# Side-chain replacements in a minibinder for a Lactiplantibacillus hydrolase-fold protein

The target, an alpha/beta hydrolase-fold protein from Lactiplantibacillus: MTHELPTRMRYIFPLSARPEDNYLLGNSMGGYGALRYAFTYPQRFAAVAALSPVTDLKRFHVEQSAIMPDLELAFSPAQMQGTPADLSYLVQQPTNWGTLRVLMATGDQDMLRSMDEAFKPELAAVFKDQFEWQLQPGHHDWRLWNHQLPFAMHWLIKGGWRNV

The starting design, a 64-residue minibinder: MELSNGSILIFRDDDDDFDVRIDEDEDSEFSSVLLLISKKEDYYIIIVYDFNEKTINKFIIPKN

Computed backbone of the complex, before any changes:
Amino acid sequence: MTHELPTRMRYIFPLSARPEDNYLLGNSMGGYGALRYAFTYPQRFAAVAALSPVTDLKRFHVEQSAIMPDLELAFSPAQMQGTPADLSYLVQQPTNWGTLRVLMATGDQDMLRSMDEAFKPELAAVFKDQFEWQLQPGHHDWRLWNHQLPFAMHWLIKGGWRNV
Amino acid sequence: MELSNGSILIFRDDDDDFDVRIDEDEDSEFSSVLLLISKKEDYYIIIVYDFNEKTINKFIIPKN
Repeated sequence: MTHELPTRMRYIFPLSARPEDNYLLGNSMGGYGALRYAFTYPQRFAAVAALSPVTDLKRFHVEQSAIMPDLELAFSPAQMQGTPADLSYLVQQPTNWGTLRVLMATGDQDMLRSMDEAFKPELAAVFKDQFEWQLQPGHHDWRLWNHQLPFAMHWLIKGGWRNV
Repeated sequence: MELSNGSILIFRDDDDDFDVRIDEDEDSEFSSVLLLISKKEDYYIIIVYDFNEKTINKFIIPKN
């Protein structure tokens, strides 16, 4: 069918039709994007991992407005146009979250720590045992995120982690 | 595998662990990325959106 789907929806294909095969991962603004996709389409993904995510656009915009000029552009990928941007609003909706698992991890010296800690209780209330929080030593940089990536990927794809 | 900005995505699924990193200059500036990962029987499809370059890259990565 040559069909009426908006052009931007074509850029989300080639995800598997089975949500258990699909995952999201992102850092900083990518962490915001990962959470927004997961919360907008919770039936399409098995899990999302957000590393040092931007979780409060108002606080981030006020604190970083002179330094982060691409914030509005980052929120307009074809798949996200016309959907709510505020993560707190999204998780407060009466959505069927299904089996979606959510990991949020932040560095203890990251400037985003306070907004992520403010968002944590909202995620814990909604996702309960499907939500995991990790506070680790580090800053807002790839030194920390490259250290975290193997563990986050294992948590996403292989079903939890063996932190004992 | 090379991202549009010249950084290198390393992704390997070893039976018990993953070898995953992005080879960035950790001391200068960072990129923000979003990965959409789809697991198939013998491979992964990984779509990477780079927030700094505003580019989309697609990779097909065989499993070990």

The binder's fourth strand paired with the target strand around Tyr23 to Asn27, while neighboring segments covered target helices bearing Trp142 and Met153. All structures and outcomes here were computed, not measured in an assay.

## R21L, I37N and K58M

Binder Arg21 rested against target Asn146, and Lys58 grazed target Pro14. Binder Ile37 paired backbones with target Tyr23 and touched both its ring and Met153.

The predicted complex seemed far more loosely bound, and no reliable pose emerged. Polar asparagine probably suited Ile37's greasy surroundings poorly, though its effect was not isolated.

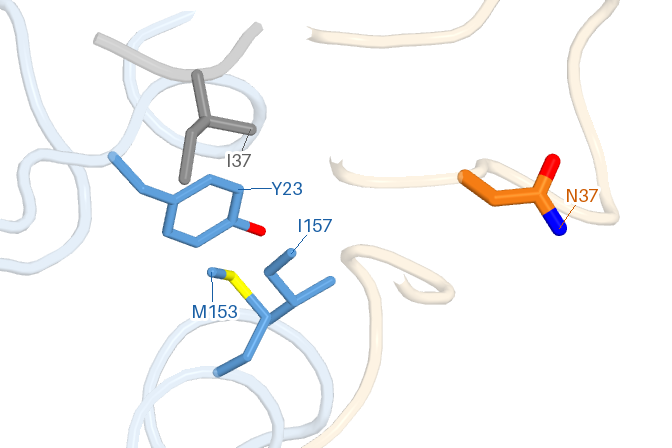
I37N overlaid on the earlier pose near target Tyr23 and Met153, with the old side chain gray, the new one orange and target residues blue. Throughout, dashed lines are the polar contacts of just the one model drawn; the discussion ignores those that don't recur across predictions.

## F11Y, V33P and L36V

Binder Phe11 touched target Met153, Val33 hydrogen-bonded to target Asn27 beside Trp142, and Leu36 met target Leu15 and Leu24.

The modelled binder plausibly bound worse. Val36 kept both partners, but Tyr11 had no stable contact and Pro33 lost the Asn27 bonds. Proline lacks a backbone NH, which may have disrupted strand pairing.

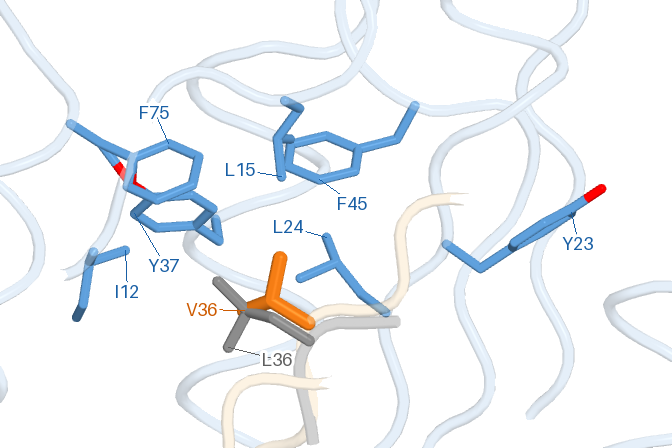
L36V near target Leu15 and Leu24.

## F51I

Binder Phe51, in a loop, lay against target Met29, Gly30 and Ala74.

This variant was predicted to be about as able to bind. Ile51 retained only Met29, suggesting that the ring's wider reach was dispensable.

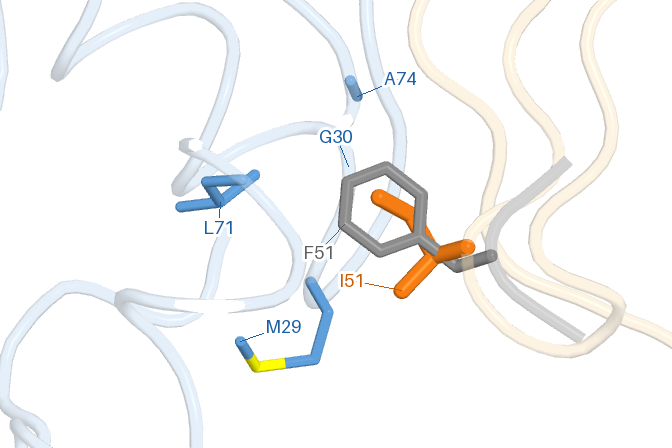
F51I near target Met29, Gly30 and Ala74.

## F51L

Leucine was next to replace the same binder ring over target Met29.

According to the model, binding was essentially unaffected. Leu51 also reached only Met29, so a smaller hydrophobic side chain apparently sufficed.

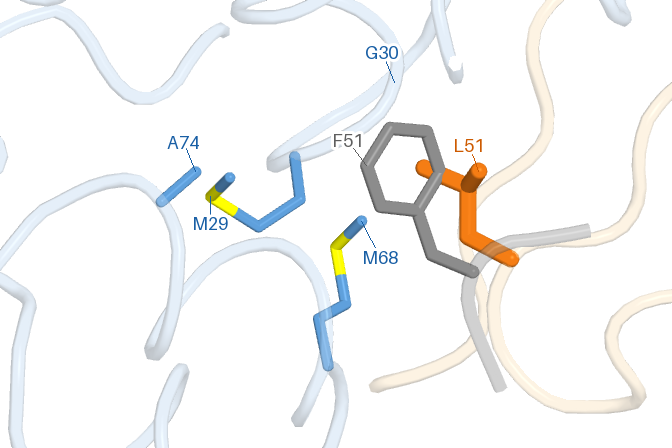
F51L beside target Met29 and Gly30.

## D13S, I45R and F51M

Binder Asp13 formed a salt bridge with target Lys158, Ile45 touched target Pro14, and Phe51 covered target Met29.

The expected grip was about as tight as that of the best design so far. Met51 met target Met29, Gly30 and Pro69, and Arg45 hydrogen-bonded to target Phe13's backbone. Ser13 lost the bridge, but binder Asp16 formed one with Lys158, perhaps compensating.

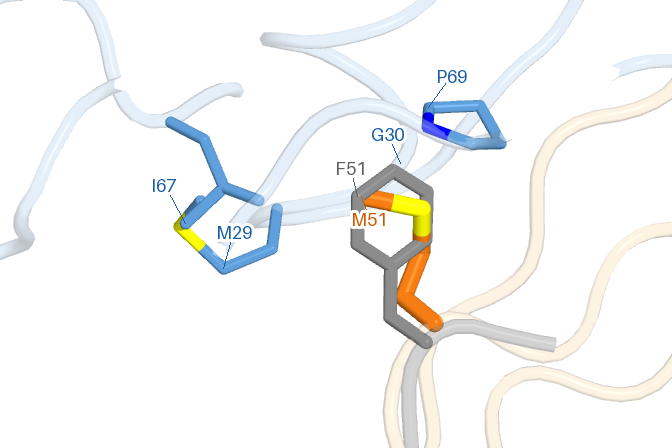
F51M near target Met29 and Pro69, with the old binder overlaid on the new pose.

## L34P, L35F and K58V

Binder Leu34 sat against target Gly33, Ala34 and Tyr37, Leu35 paired with target Leu25, and Lys58 skimmed target Pro14.

The computed complex seemed much looser. Phe35 kept its pairing and Val58 found target Met9 and Phe13, but Pro34 shifted to target Phe75, and binder Val33 lost its backbone pairing with target Asn27. Proline may have distorted the strand.

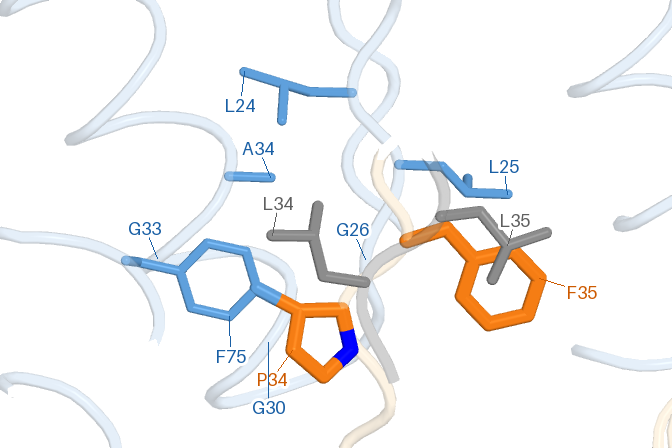
L34P and L35F near target Leu25, Gly33 and Phe75.

## D14N

Binder Asp14 sat in an acidic loop without a lasting target contact.

With D14N, the binder plausibly bound better in the prediction, and this became the best design so far. Asn14 made no lasting contact either, so contacts do not explain the gain. Removing a charge may have eased repulsion among the loop's aspartates.

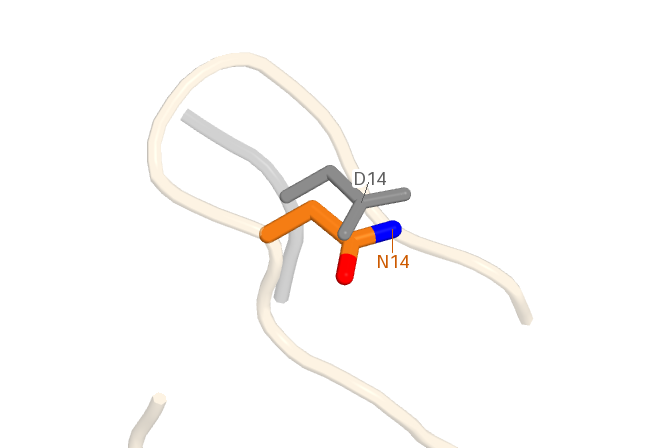
D14N, with no target residue close enough to draw.

## E29Q

Binder Glu29, in another acidic loop, also lacked a consistent partner.

The variant was predicted to be just as able to bind as the D14N design. Gln29 found no partner, suggesting that this charge mattered little here.

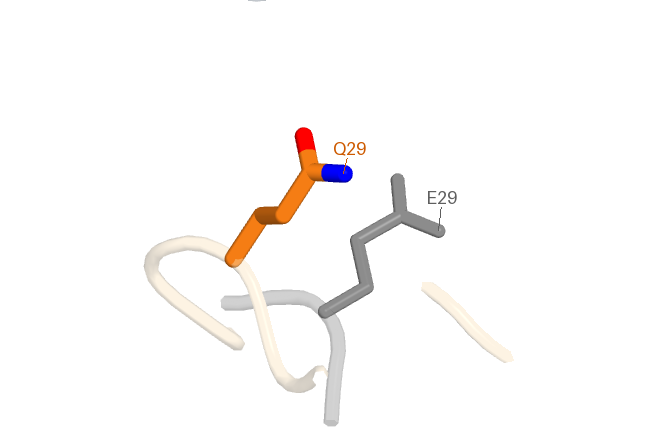
E29Q, with no target residue near enough to show.

## L36F

Binder Leu36 now nestled among target Leu15, Leu24 and Phe75.

According to the model, L36F left binding about the same. Phe36 met target Met9, Leu24, Tyr37 and Phe45, apparently trading one set of hydrophobic neighbors for a comparable one.

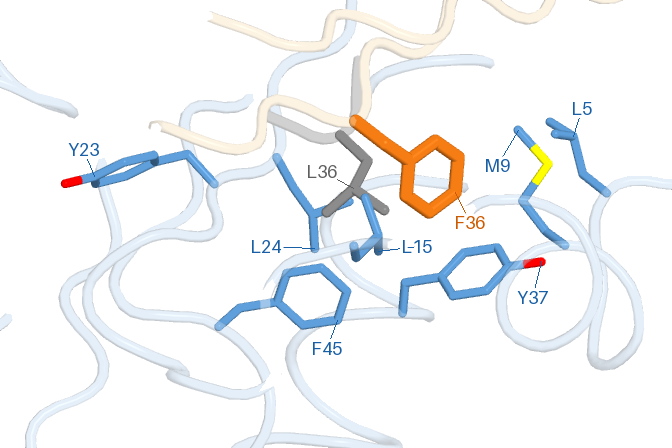
L36F among target Met9, Leu24, Tyr37 and Phe45.

## F11L, I22V and V33A

Binder Phe11 leaned on target Met153, while Ile22 and Val33 both touched target Trp142.

The predicted grip was looser than that of the best design so far. Val22 preserved its contacts, but Leu11 only brushed Met153, and Ala33 lost Trp142 despite keeping its bonds to target Asn27. Smaller side chains probably left these hydrophobic surfaces less covered.

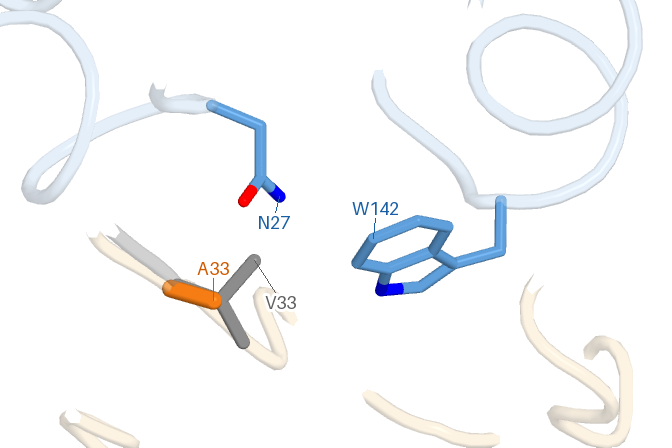
V33A beside target Asn27 and Trp142.

## L35Y, L36I and I37K

Binder Leu35 and Ile37 paired with target Leu25 and Tyr23, respectively. Between them, Leu36 faced target Leu15, Leu24 and Phe75.

The modelled complex seemed far more loosely bound, with no trustworthy pose. Like asparagine earlier, lysine put a polar group at hydrophobic position 37, though the other replacements may have contributed.

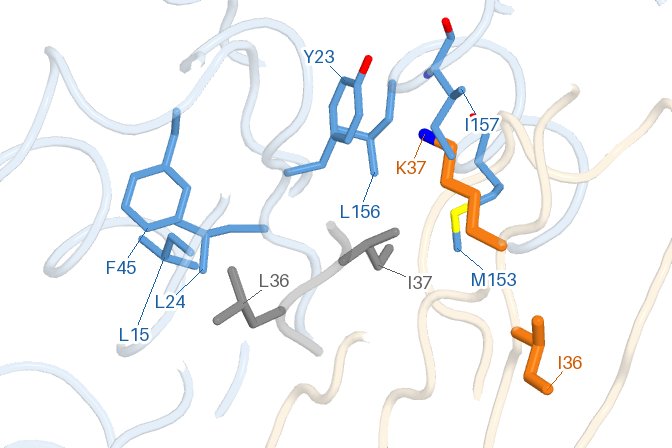
L36I and I37K overlaid on the earlier pose near target Tyr23, Leu24 and Met153.

## E24D, K40A and I47L

Binder Glu24 touched and hydrogen-bonded to target Trp142, Lys40 grazed target Ser16, and Ile47 had no regular partner.

The computed binder plausibly bound about the same. Asp24 still touched Trp142 without the hydrogen bond, Ala40 had no stable contact, and Leu47 reached target Leu15. These small losses and gains may have balanced.

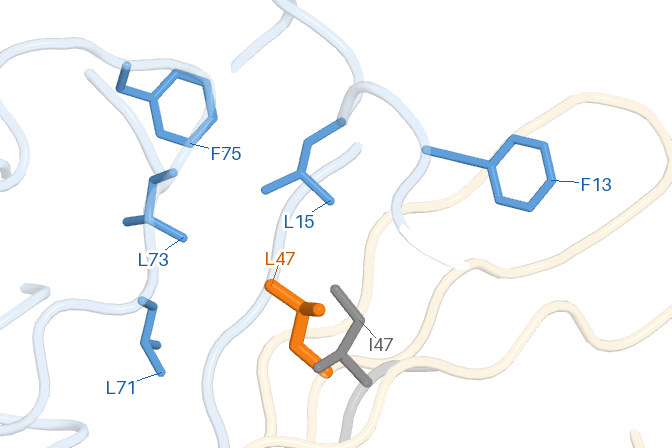
I47L near target Leu15.

## D13S, V33Q and Y49D

Binder Asp13 bridged to target Lys158, Val33 met target Asn27 and Trp142, and Tyr49 lay against target Asp70.

This variant was predicted to be much less able to bind. Ser13 lost its bridge, Gln33 kept its contacts, and Asp49 bridged to target Arg8. Since an earlier variant tolerated D13S, suspicion fell on polar glutamine beside Trp142 or a new negative charge near Asp70.

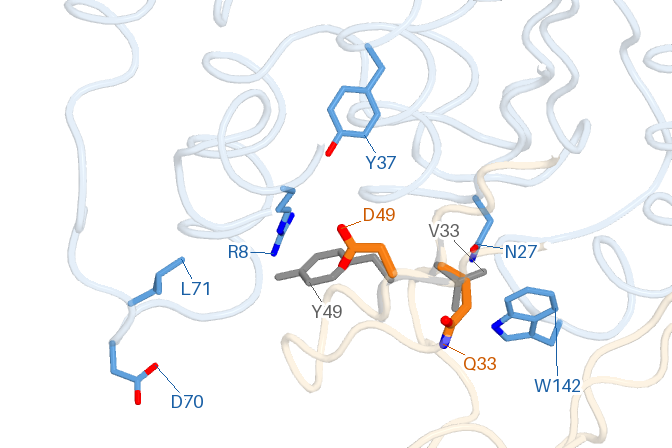
V33Q and Y49D near target Arg8, Asn27, Asp70 and Trp142.

## S31E, L35Y and I56Y

Binder Ser31 made backbone hydrogen bonds to target Asn27 and Trp142, Leu35 paired with target Leu25, and Ile56 touched target Ala74.

According to the model, binding decreased sharply. Yet Glu31 and Tyr35 kept those bonds, and Tyr56 met target Ile12, so the contacts offered no clear explanation. Every variant with a ring at position 35 fared badly, but always alongside other replacements.

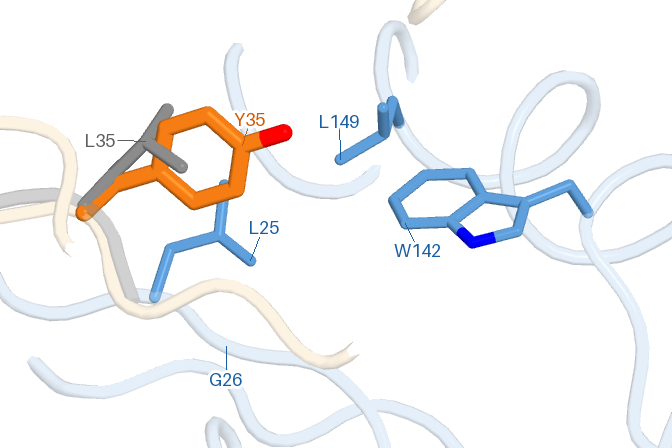
L35Y near target Leu25, Trp142 and Leu149.

## L34P, L36I and K54R

Binder Leu34 covered target Gly33 and Ala34, Leu36 met target Leu15, Leu24 and Phe75, and Lys54 brushed target Asp70.

The expected grip was far looser than that of the best design so far. Pro34 moved to target Gly30 and Phe75, Ile36 retained only Leu15, and Arg54 grazed target Leu73. Proline within the strand was again a likely cause.

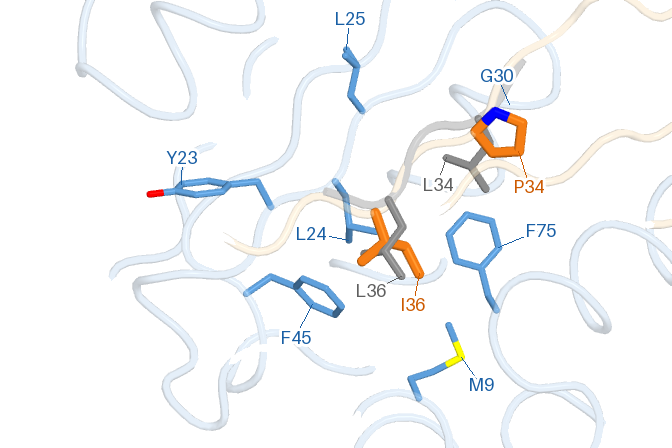
L34P and L36I near target Leu24, Gly30 and Phe75.

## E24Y, S28D and L36F

Binder Glu24 hydrogen-bonded to target Trp142, Ser28 had no persistent contact, and Leu36 sat among target Leu15, Leu24 and Phe75.

The predicted complex seemed more tightly bound, making this the best design so far. Tyr24 and Asp28 both lay against Trp142. Asp28 also formed a backbone hydrogen bond with it, and binder Glu26 did so with both Trp142 and target Arg143. Phe36 touched target Leu15, Leu24, Tyr37 and Phe45. Because L36F alone had changed little, the gain probably involved the newly engaged loop.

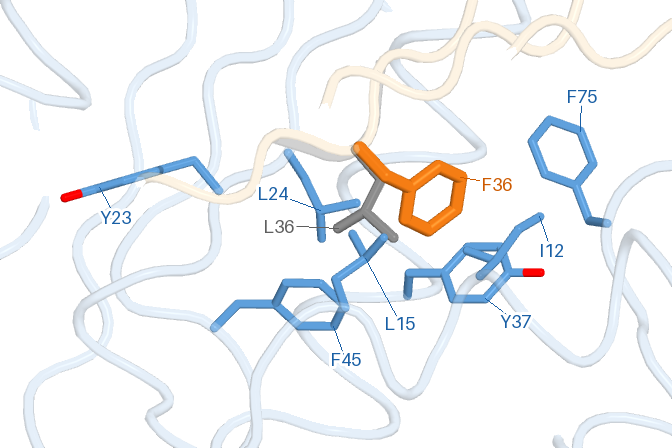
L36F among target Leu15, Leu24, Tyr37 and Phe45.

## S4K, D27S and E29Q

Binder Ser4 had no stable partner, Asp27 skimmed target Asp141, and Glu29 lightly touched target His140, Asp141 and Trp145.

The modelled binder plausibly bound far worse. Lys4 remained unengaged, Ser27 still skimmed Asp141, and Gln29 rested on His140. Elsewhere, binder Phe11 lost target Met153, and Asp13 and Asp15 lost their bonds to target Lys158. The local contacts did not explain these distant losses.

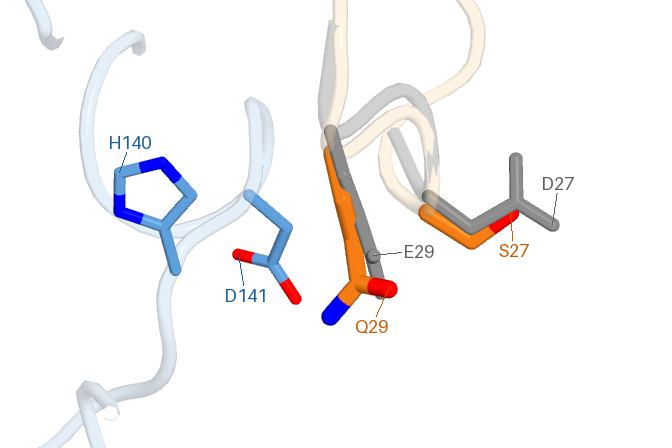
E29Q and D27S near target His140 and Asp141.

## What the target wants from a binder

The best design overall carried D14N, E24Y, S28D and L36F, and was predicted to bind far better than the start: MELSNGSILIFRDNDDDFDVRIDYDEDDEFSSVLLFISKKEDYYIIIVYDFNEKTINKFIIPKN

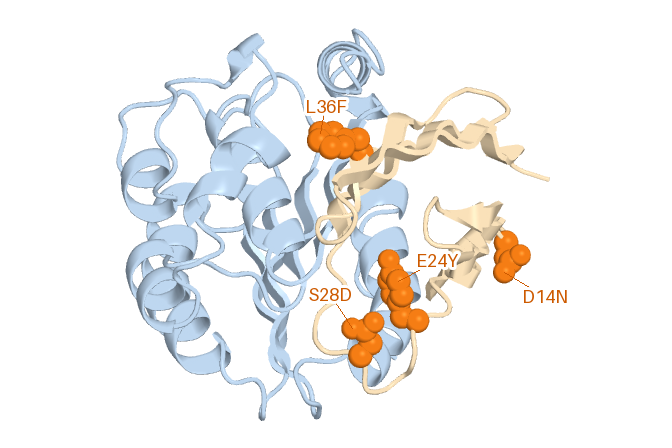
The final complex, with the target pale blue, the binder pale orange and side chains differing from the start as orange spheres.

The predictions favor an unbroken binder strand from positions 33 to 39, paired with target Asn27, Leu25, Tyr23 and Asp21. They favor hydrophobic side chains along it: valine at 33, leucine at 34 and 35, leucine or phenylalanine at 36, and isoleucine at 37. Binder Phe11, Phe18 and Val20 covered target Met153, while position 51 accepted several hydrophobic residues beside target Met29.

They also favor neutral asparagine at binder position 14, an acidic neighbor for target Lys158, and a loop carrying Tyr24 and Asp28 against target Trp142.

Judging from combined replacements, the predictions disfavor proline at binder positions 33 or 34, polar residues at 33 or 37, aromatic rings at 35, and shrinking Phe11 and Val33 together.